# A nanobody against a glyoxalase-family protein

## The starting design and its site

The starting design is a nanobody (VHH) modelled against the side of a glyoxalase/bleomycin resistance protein/dihydroxybiphenyl dioxygenase from Hesseltinella vesiculosa. All structures and binding changes here are computed, and none has been checked by measurement.

Target: MGTLSHISLSVKDFEKSKAFYNELMQVLGREKSHEIPGNFCAWGQWAFGIHSSCSEDKVTKNAHIGLAADSRELVDAFHAKALSLGATCNGKPGLRPWAEGYYAAFFHDLDGNNIEVVHFEHFEYKGPEAEVDKE

Starting nanobody: QVQLQESGGGLVQAGGSLRLSCAGSGRISSGDRVAWFRQAPGKEREFVSSISMSSGSTVYRDSVKGRFTIARDNAANAVYLQMNSLKPEDTAVYYCAAQNRSSGQAYWGQGTQVTVSS

Predicted structure:
């Protein structure tokens, strides 16, 4: 288990965001794992979720979240699906300068968070500026 | 909107050296990471090396470590790839690309041909 256990984003329109993320999580094969109607929804054994905001100033905005995909094809499909559902492109699928085998796409979700979907062709990605010491 | 332009490619004998340059038409941000990629005919584009414009931190693919050196010159708005001990398998079109940490947008140059003869 890595450091991050779960995330929940406060969303402006819960039903729209639930529909949006439900479609996207189906592309990745992540099942809905919990829901409180009108209030909360989570996918992937609670790893990623959304909750209803009580006011505009409490909506999560400008967060950056990276979601893992098992292939380049799933990165492409996830990004295309997001755009079809009203997301705004923030970076077409492609190789990134961070590391060898880093393939990713970016979009802004319905509330303006920067969502990345990423496939690591190398199993042990350690961060954008990390070097792996081989011994 | 920054445009990248590669230069310095050419034909060289195995064991030789070339220095590639990647220049920006506008300022390459200190928050950018700049990378060299290469693509041989019939093969997928592959990562070669990258450098952080802010920290100078570098990454290399294993097959070029010890032979290639990436360097930045923020004042000249450029990144360089010194390629030594060139091998025929280094033959490819070399592309530079940059992306800011705060953006999902990568921007690419048009490529420069490197041909290493045996």
């Amino acid at each position: 288990m890595g450091t991050l256990s779960h995330i929940s984003l406060s969303v402006k329109d819960f039903e729209k965001s639930k529909a949006f993320y439900n479609e996207l999580m189906q592309v990745l094969g992540r099942e809905k794992s919990h829901e409180i109607p009108g209030n909360f929804c989570a996918w992937g054994q609670w790893a990623f979720g959304i909750h209803s905001s009580c006011s505009e100033d409490k909506v999560t905005k400008n967060a950056h979240i990276g979601l893992a995909a098992d292939s380049r094809e799933l990165v492409d499909a996830f990004h295309a699906k997001a755009l079809s559902l009203g997301a705004t492109c923030n970076g077409k699928p492609g190789l990134r300068p961070w590391a060898e085998g880093y393939y990713a796409a970016f979009f802004h979700d319905l509330d303006g968070n920067n969502i990345e979907v990423v496939h690591f062709e190398h199993f042990e990605y350690k961060g954008p500026e990390a070097e792996v010491d081989k011994e | 909107q920054v445009q990248l332009q590669e230069s310095g490619g050419g034909l060289v004998q195995a064991g030789g050296s070339l220095r590639l340059s990647c220049a920006g038409s506008g300022r390459i941000s200190s928050g950018d990471r700049v990378a060299w990629f290469r693509q041989a005919p019939g093969k997928e584009r592959e990562f070669v090396s990258s450098i952080s414009m802010s920290s100078g931190s570098t990454v290399y693919r294993d097959s070029v470590k010890g032979r290639f050196t990436i360097a930045r010159d923020n004042a000249a708005n450029a990144v360089y790839l010194q390629m030594n001990s060139l091998k025929p398998e280094d033959t490819a079109v070399y592309y530079c690309a940059a992306q800011n940490r705060s953006s999902g947008q990568a921007y690419w140059g048009q490529g420069t041909q490197v041909t290493v003869s045996s």

Numbering runs sequentially along each chain, without an antibody scheme. The nanobody sits on the target loop from L95 to E100. Its R33, A35, F37, F47 and Q99 pack against that loop, while S50, Q99 and G104 supply hydrogen bonds. In the framework, E44 and R61 form salt bridges with target R72 and E100, respectively. Each trial mutates the current lead, initially this design, and is compared with it.

## CDR3 and the edge of CDR2

Trial 1 makes G104V and Q105S. Binder G104 hydrogen-bonds through its backbone to target N90 and R96, while Q105 grazes the same patch. The mutations are predicted to compromise affinity severely, and no reliable pose emerges. A branched valine may not fit where the backbones approach so closely.

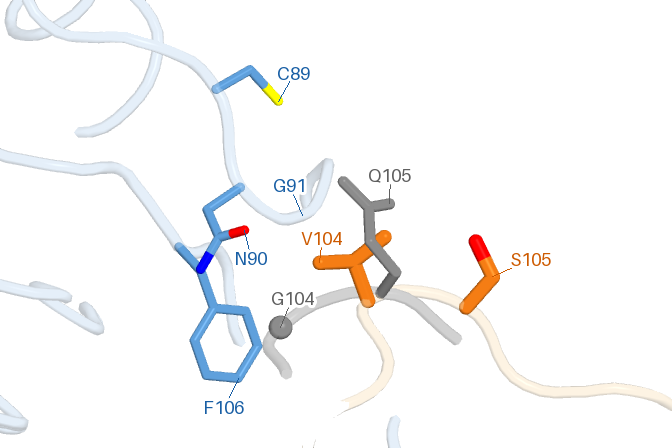
G104V and Q105S near target N90, G91 and F106, with old side chains gray, new ones orange and target residues blue. In every panel, a dashed line is a polar contact in that particular model; the text goes by what most predictions agree on, which may be fewer bonds.

Trial 2 combines T58N, V59A and G104S. Besides altering the same glycine, it replaces residues that brush target E131 and, for V59, W98. In this model, the binder appears far worse at binding, with no settled pose. Even serine may crowd position 104, though the CDR2 mutations could contribute.

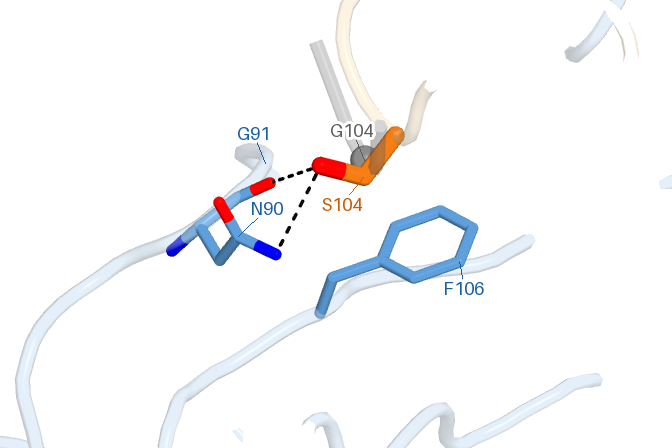
G104S beside target N90, G91 and F106.

Consider trial 3, with S52Y, N100F and R101K. Binder S52 has no stable contact, N100 skims target W98, and R101 packs against it. The set tends to worsen predicted binding sharply, leaving the placement uncertain. Lysine lacks arginine's flat guanidinium for stacking on tryptophan, but either new aromatic ring could also interfere.

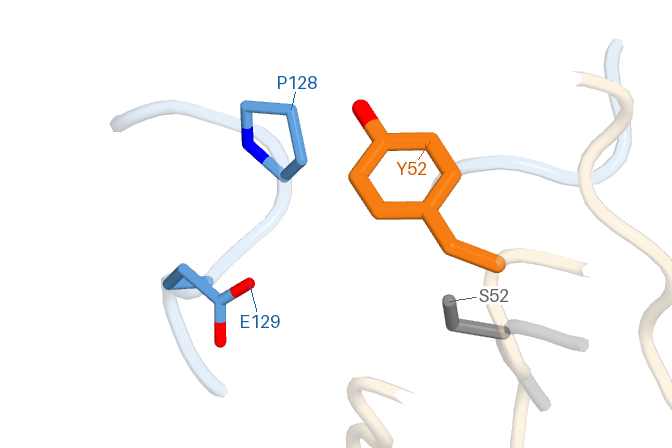
S52Y near target P128 and E129.

Trial 4 introduces S57N, N100P and G104A. S57 makes no lasting contact, N100 lightly touches target W98, and G104 bonds to N90 and R96. These mutations greatly compromise computed affinity, and no convincing complex forms. Proline restricts the backbone and alanine removes glycine's freedom, so CDR3 may lose its binding shape.

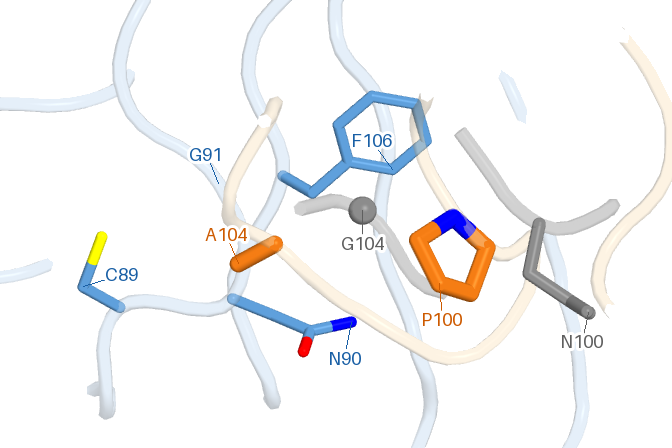
G104A and N100P laid onto the starting pose, with target N90, G91 and F106.

Trial 5 joins G104A to T58A and Q99Y. T58 is peripheral, but Q99 hydrogen-bonds to target R96 and packs on P97 and W98. The model leaves this binder much worse at binding and cannot place it reliably. Tyrosine may be too large for the glutamine's niche, although the missing glycine is an equal suspect.

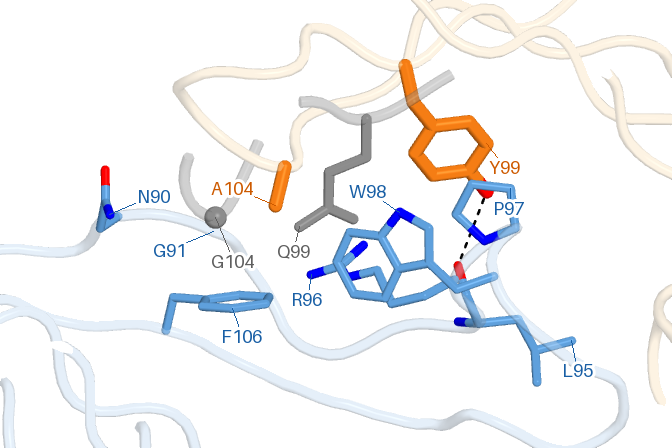
Q99Y and G104A with target N90, R96, P97 and W98.

## Around target R96, P97 and W98

Take trial 6, R101N with A106S, which replaces the arginine lying on target W98 and an alanine grazing R96. Predicted binding worsens greatly, with no dependable pose. Asparagine is probably too short to cover the tryptophan.

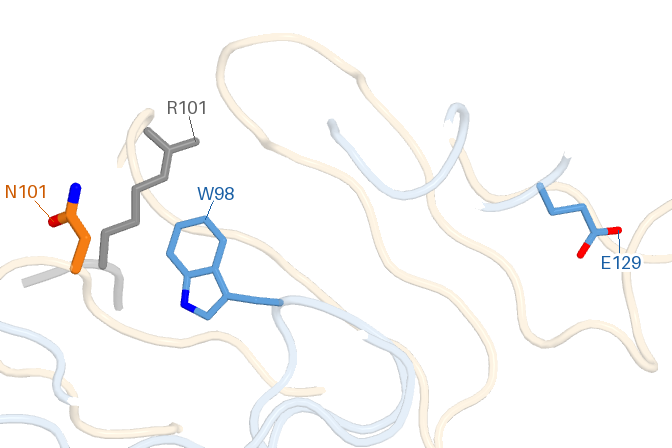
R101N near target W98 and E129.

Trial 7 makes A98L, S103H and G104D. Binder A98 just reaches target P97, S103 has no regular partner, and G104 bonds to N90 and R96. The mutations are expected to cost much of the affinity, and the pose is unresolved. All three add bulk, and aspartate may bring a charge into a tight backbone contact.

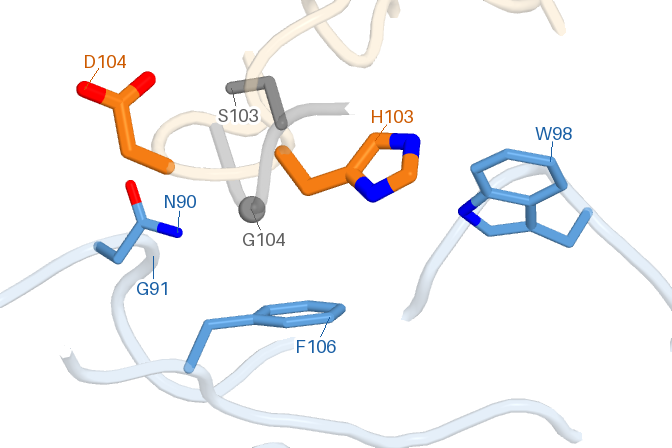
G104D and S103H with target N90, G91, W98 and F106.

Trial 8 combines R101Y, G104T and A106E, changing the residues that pack on target W98, bond to N90 and R96, and skim R96, respectively. In this model, binding appears far poorer, with no trustworthy pose. Threonine could crowd position 104 as valine may have, which leaves the tyrosine's own effect unknown.

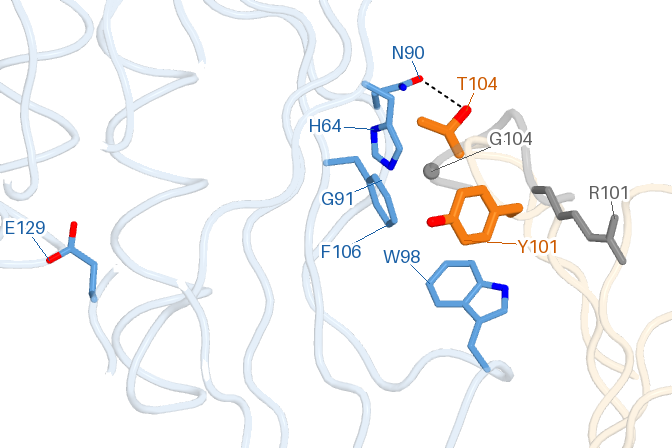
G104T and R101Y with target H64, N90, W98 and F106.

Consider R33T, V59S and Q99H in trial 9. R33 and Q99 both pack on target P97 and W98, Q99 also bonds to R96, and V59 brushes W98 and E131. Together they tend to weaken modelled binding drastically, giving no clear pose. Shorter side chains probably uncover the loop, and histidine may miss glutamine's hydrogen bond.

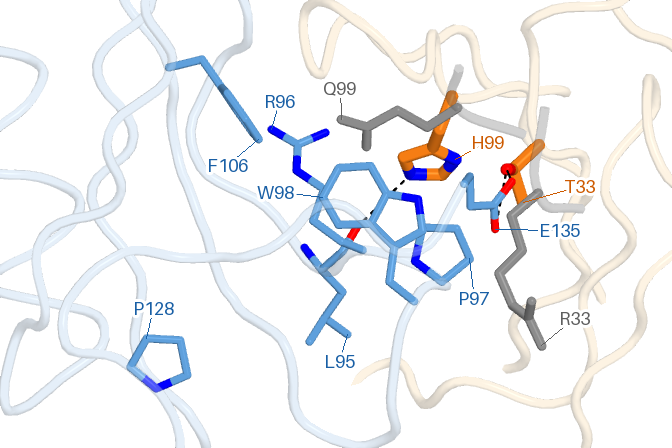
Q99H and R33T around target R96, P97 and W98.

Trial 10 makes S50D, Q99L and S103G. S50 hydrogen-bonds to the backbone of target P97 and Q99 to R96, while S103 has no fixed contact. The mutations heavily compromise predicted affinity, and the binder finds no consistent position. Charged aspartate cannot donate to a backbone carbonyl, and leucine's side chain cannot hydrogen-bond, so both anchors may be lost.

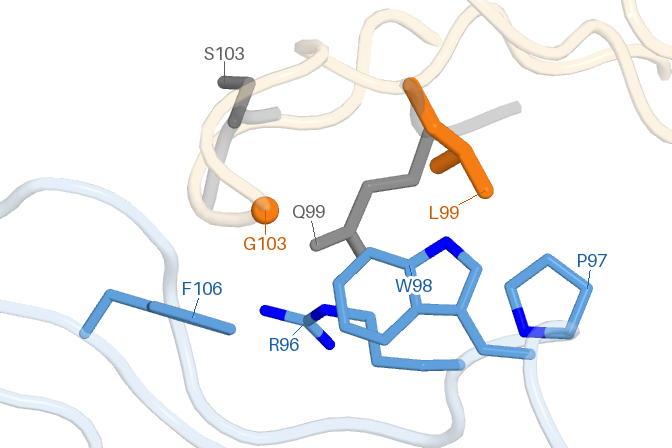
Q99L and S103G near target R96, P97 and W98.

## The middle of CDR3

Trial 11 introduces V59I, N100K and S102P. V59 and N100 graze target W98, V59 also grazes E131, and S102 has no steady partner. In this model, the binder appears better at binding, and it becomes the current lead with all three mutations.

The pose shifts. Binder P102 packs on target H64 and makes a backbone hydrogen bond to N114, while I59 and K100 touch only lightly. Binder Q99 gains a backbone bond to W98, and R101 now bonds to target Y102 and Y125, but G104 loses its bond to N90. Proline may hold CDR3 in a shape that reaches these strands, though its effect is not isolated.

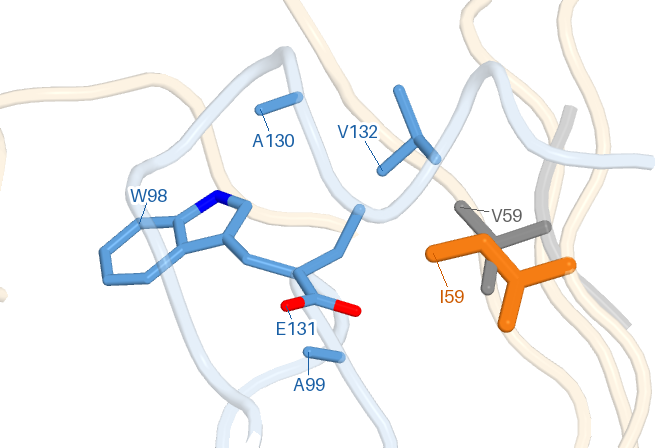
V59I with target W98, A99, E131 and V132.

Now take R101I and S103V, trial 12. In the current lead, R101 packs on target W98 and Y102 and bonds to Y102 and Y125, while S103 brushes W98 and F106. Computed binding worsens steeply, with no credible pose. Isoleucine offers neither a flat face nor a polar tip, which may explain the loss, though valine could contribute.

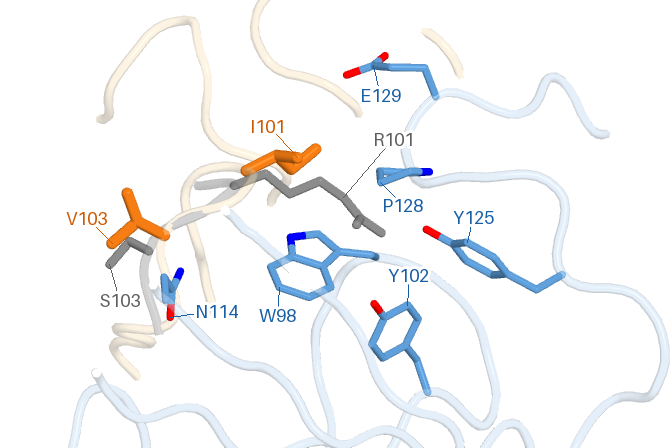
R101I and S103V with target W98, Y102, N114 and Y125.

Trial 13 pairs M53W with R101Y. M53 has no persistent contact, and R101 lies against target W98 and Y102, bonding to Y102 and Y125. The mutations boost predicted affinity, and both pass into the current lead.

Binder Y101 packs on target W98 and H64 and hydrogen-bonds to H64, giving up the arginine's bonds. A flat ring with a polar tip plausibly suits these aromatic neighbours. W53 makes no stable contact, but an indirect contribution cannot be excluded. R101Y also appeared in trial 8, so that loss probably reflects its companion mutations or the earlier CDR3 sequence.

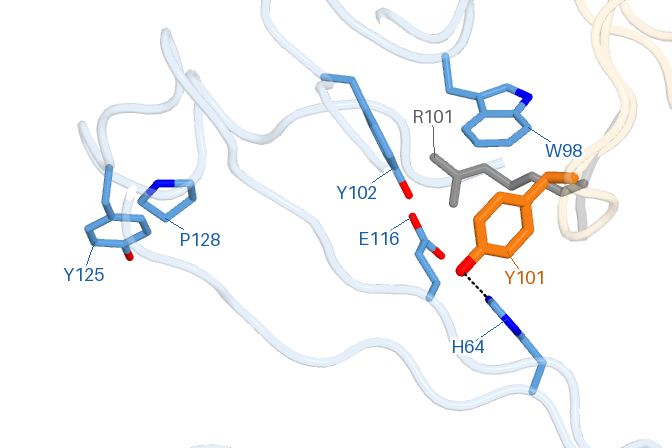
R101Y with target H64, W98, Y102 and Y125.

Trial 14 makes P102G and G104T. P102 packs on target H64 and bonds to N114, while G104 retains its backbone bond to R96. The modelled binder appears far worse at binding and has no well-defined pose. The pair may loosen the loop where it needs rigidity and crowd it where it needs room.

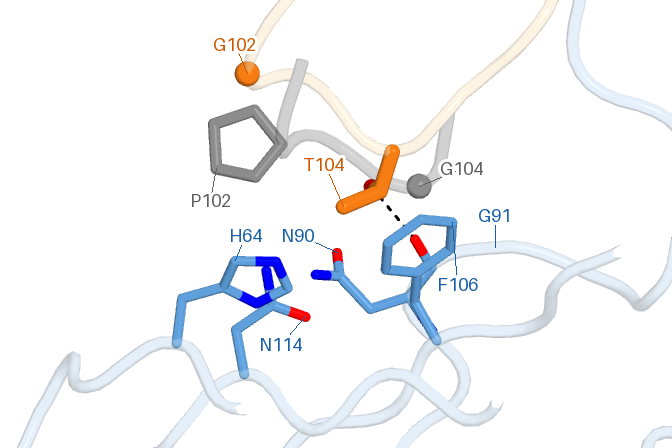
G104T and P102G with target H64, N90, F106 and N114.

## CDR1 and CDR2 beside target P97

Consider trial 15, R33W with S50Q. R33 packs on target P97 and W98, and S50 bonds to the P97 backbone. The pair tends to worsen predicted binding and is not kept. W33 packs only on W98, and Q50 bonds to the W98 backbone instead. Both larger residues thus leave P97, suggesting that contact with W98 does not make up for it.

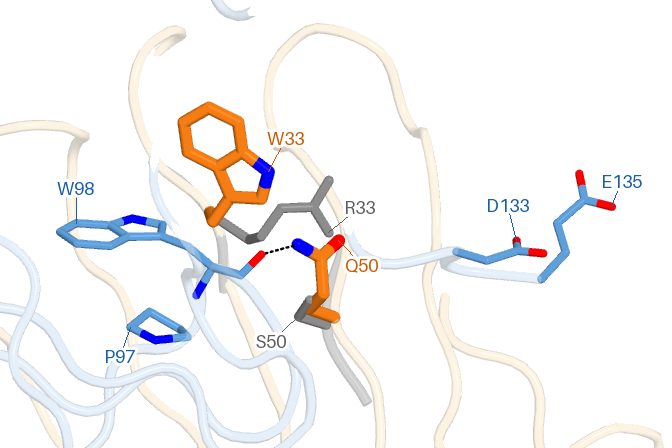
R33W and S50Q near target P97 and W98.

## The whole interface

The best design is the one from trial 13, carrying M53W, V59I, N100K, R101Y and S102P. It is predicted to bind far better than the start, with moderate confidence in its interface.

Final nanobody: QVQLQESGGGLVQAGGSLRLSCAGSGRISSGDRVAWFRQAPGKEREFVSSISWSSGSTIYRDSVKGRFTIARDNAANAVYLQMNSLKPEDTAVYYCAAQKYPSGQAYWGQGTQVTVSS

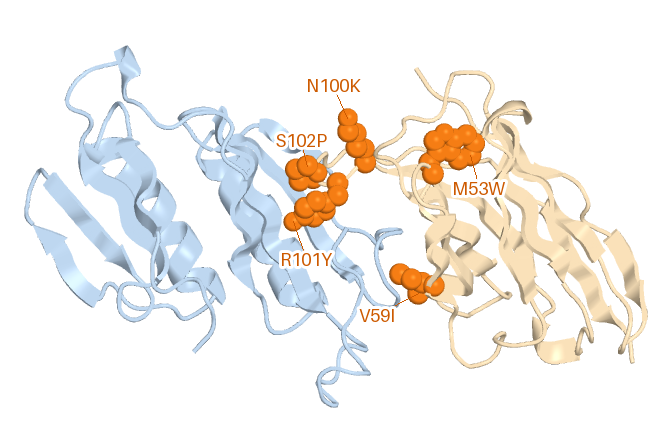
The final complex, with the target pale blue, the binder pale orange and side chains that differ from the start as orange spheres.

## What this target wants

The predictions favor a binder that covers the target's L95 to E100 loop, especially P97 and W98. Binder R33, A35, F37, R45 and F47 provide packing, a small hydroxyl at 50 bonds to the P97 backbone, and glutamine at 99 combines packing with a bond to R96. Acidic E44 and basic R61 complement target R72 and E100.

In CDR3, the predictions favor tyrosine at 101 alongside proline at 102, reaching target H64 and N114 while still covering W98, and glycine at 104. They disfavor variants with any tested side chain at 104, a replacement for Q99, lysine, asparagine or isoleucine at 101, or larger residues at 33 and 50 together. Because every trial changes several residues, each single-position preference remains an inference.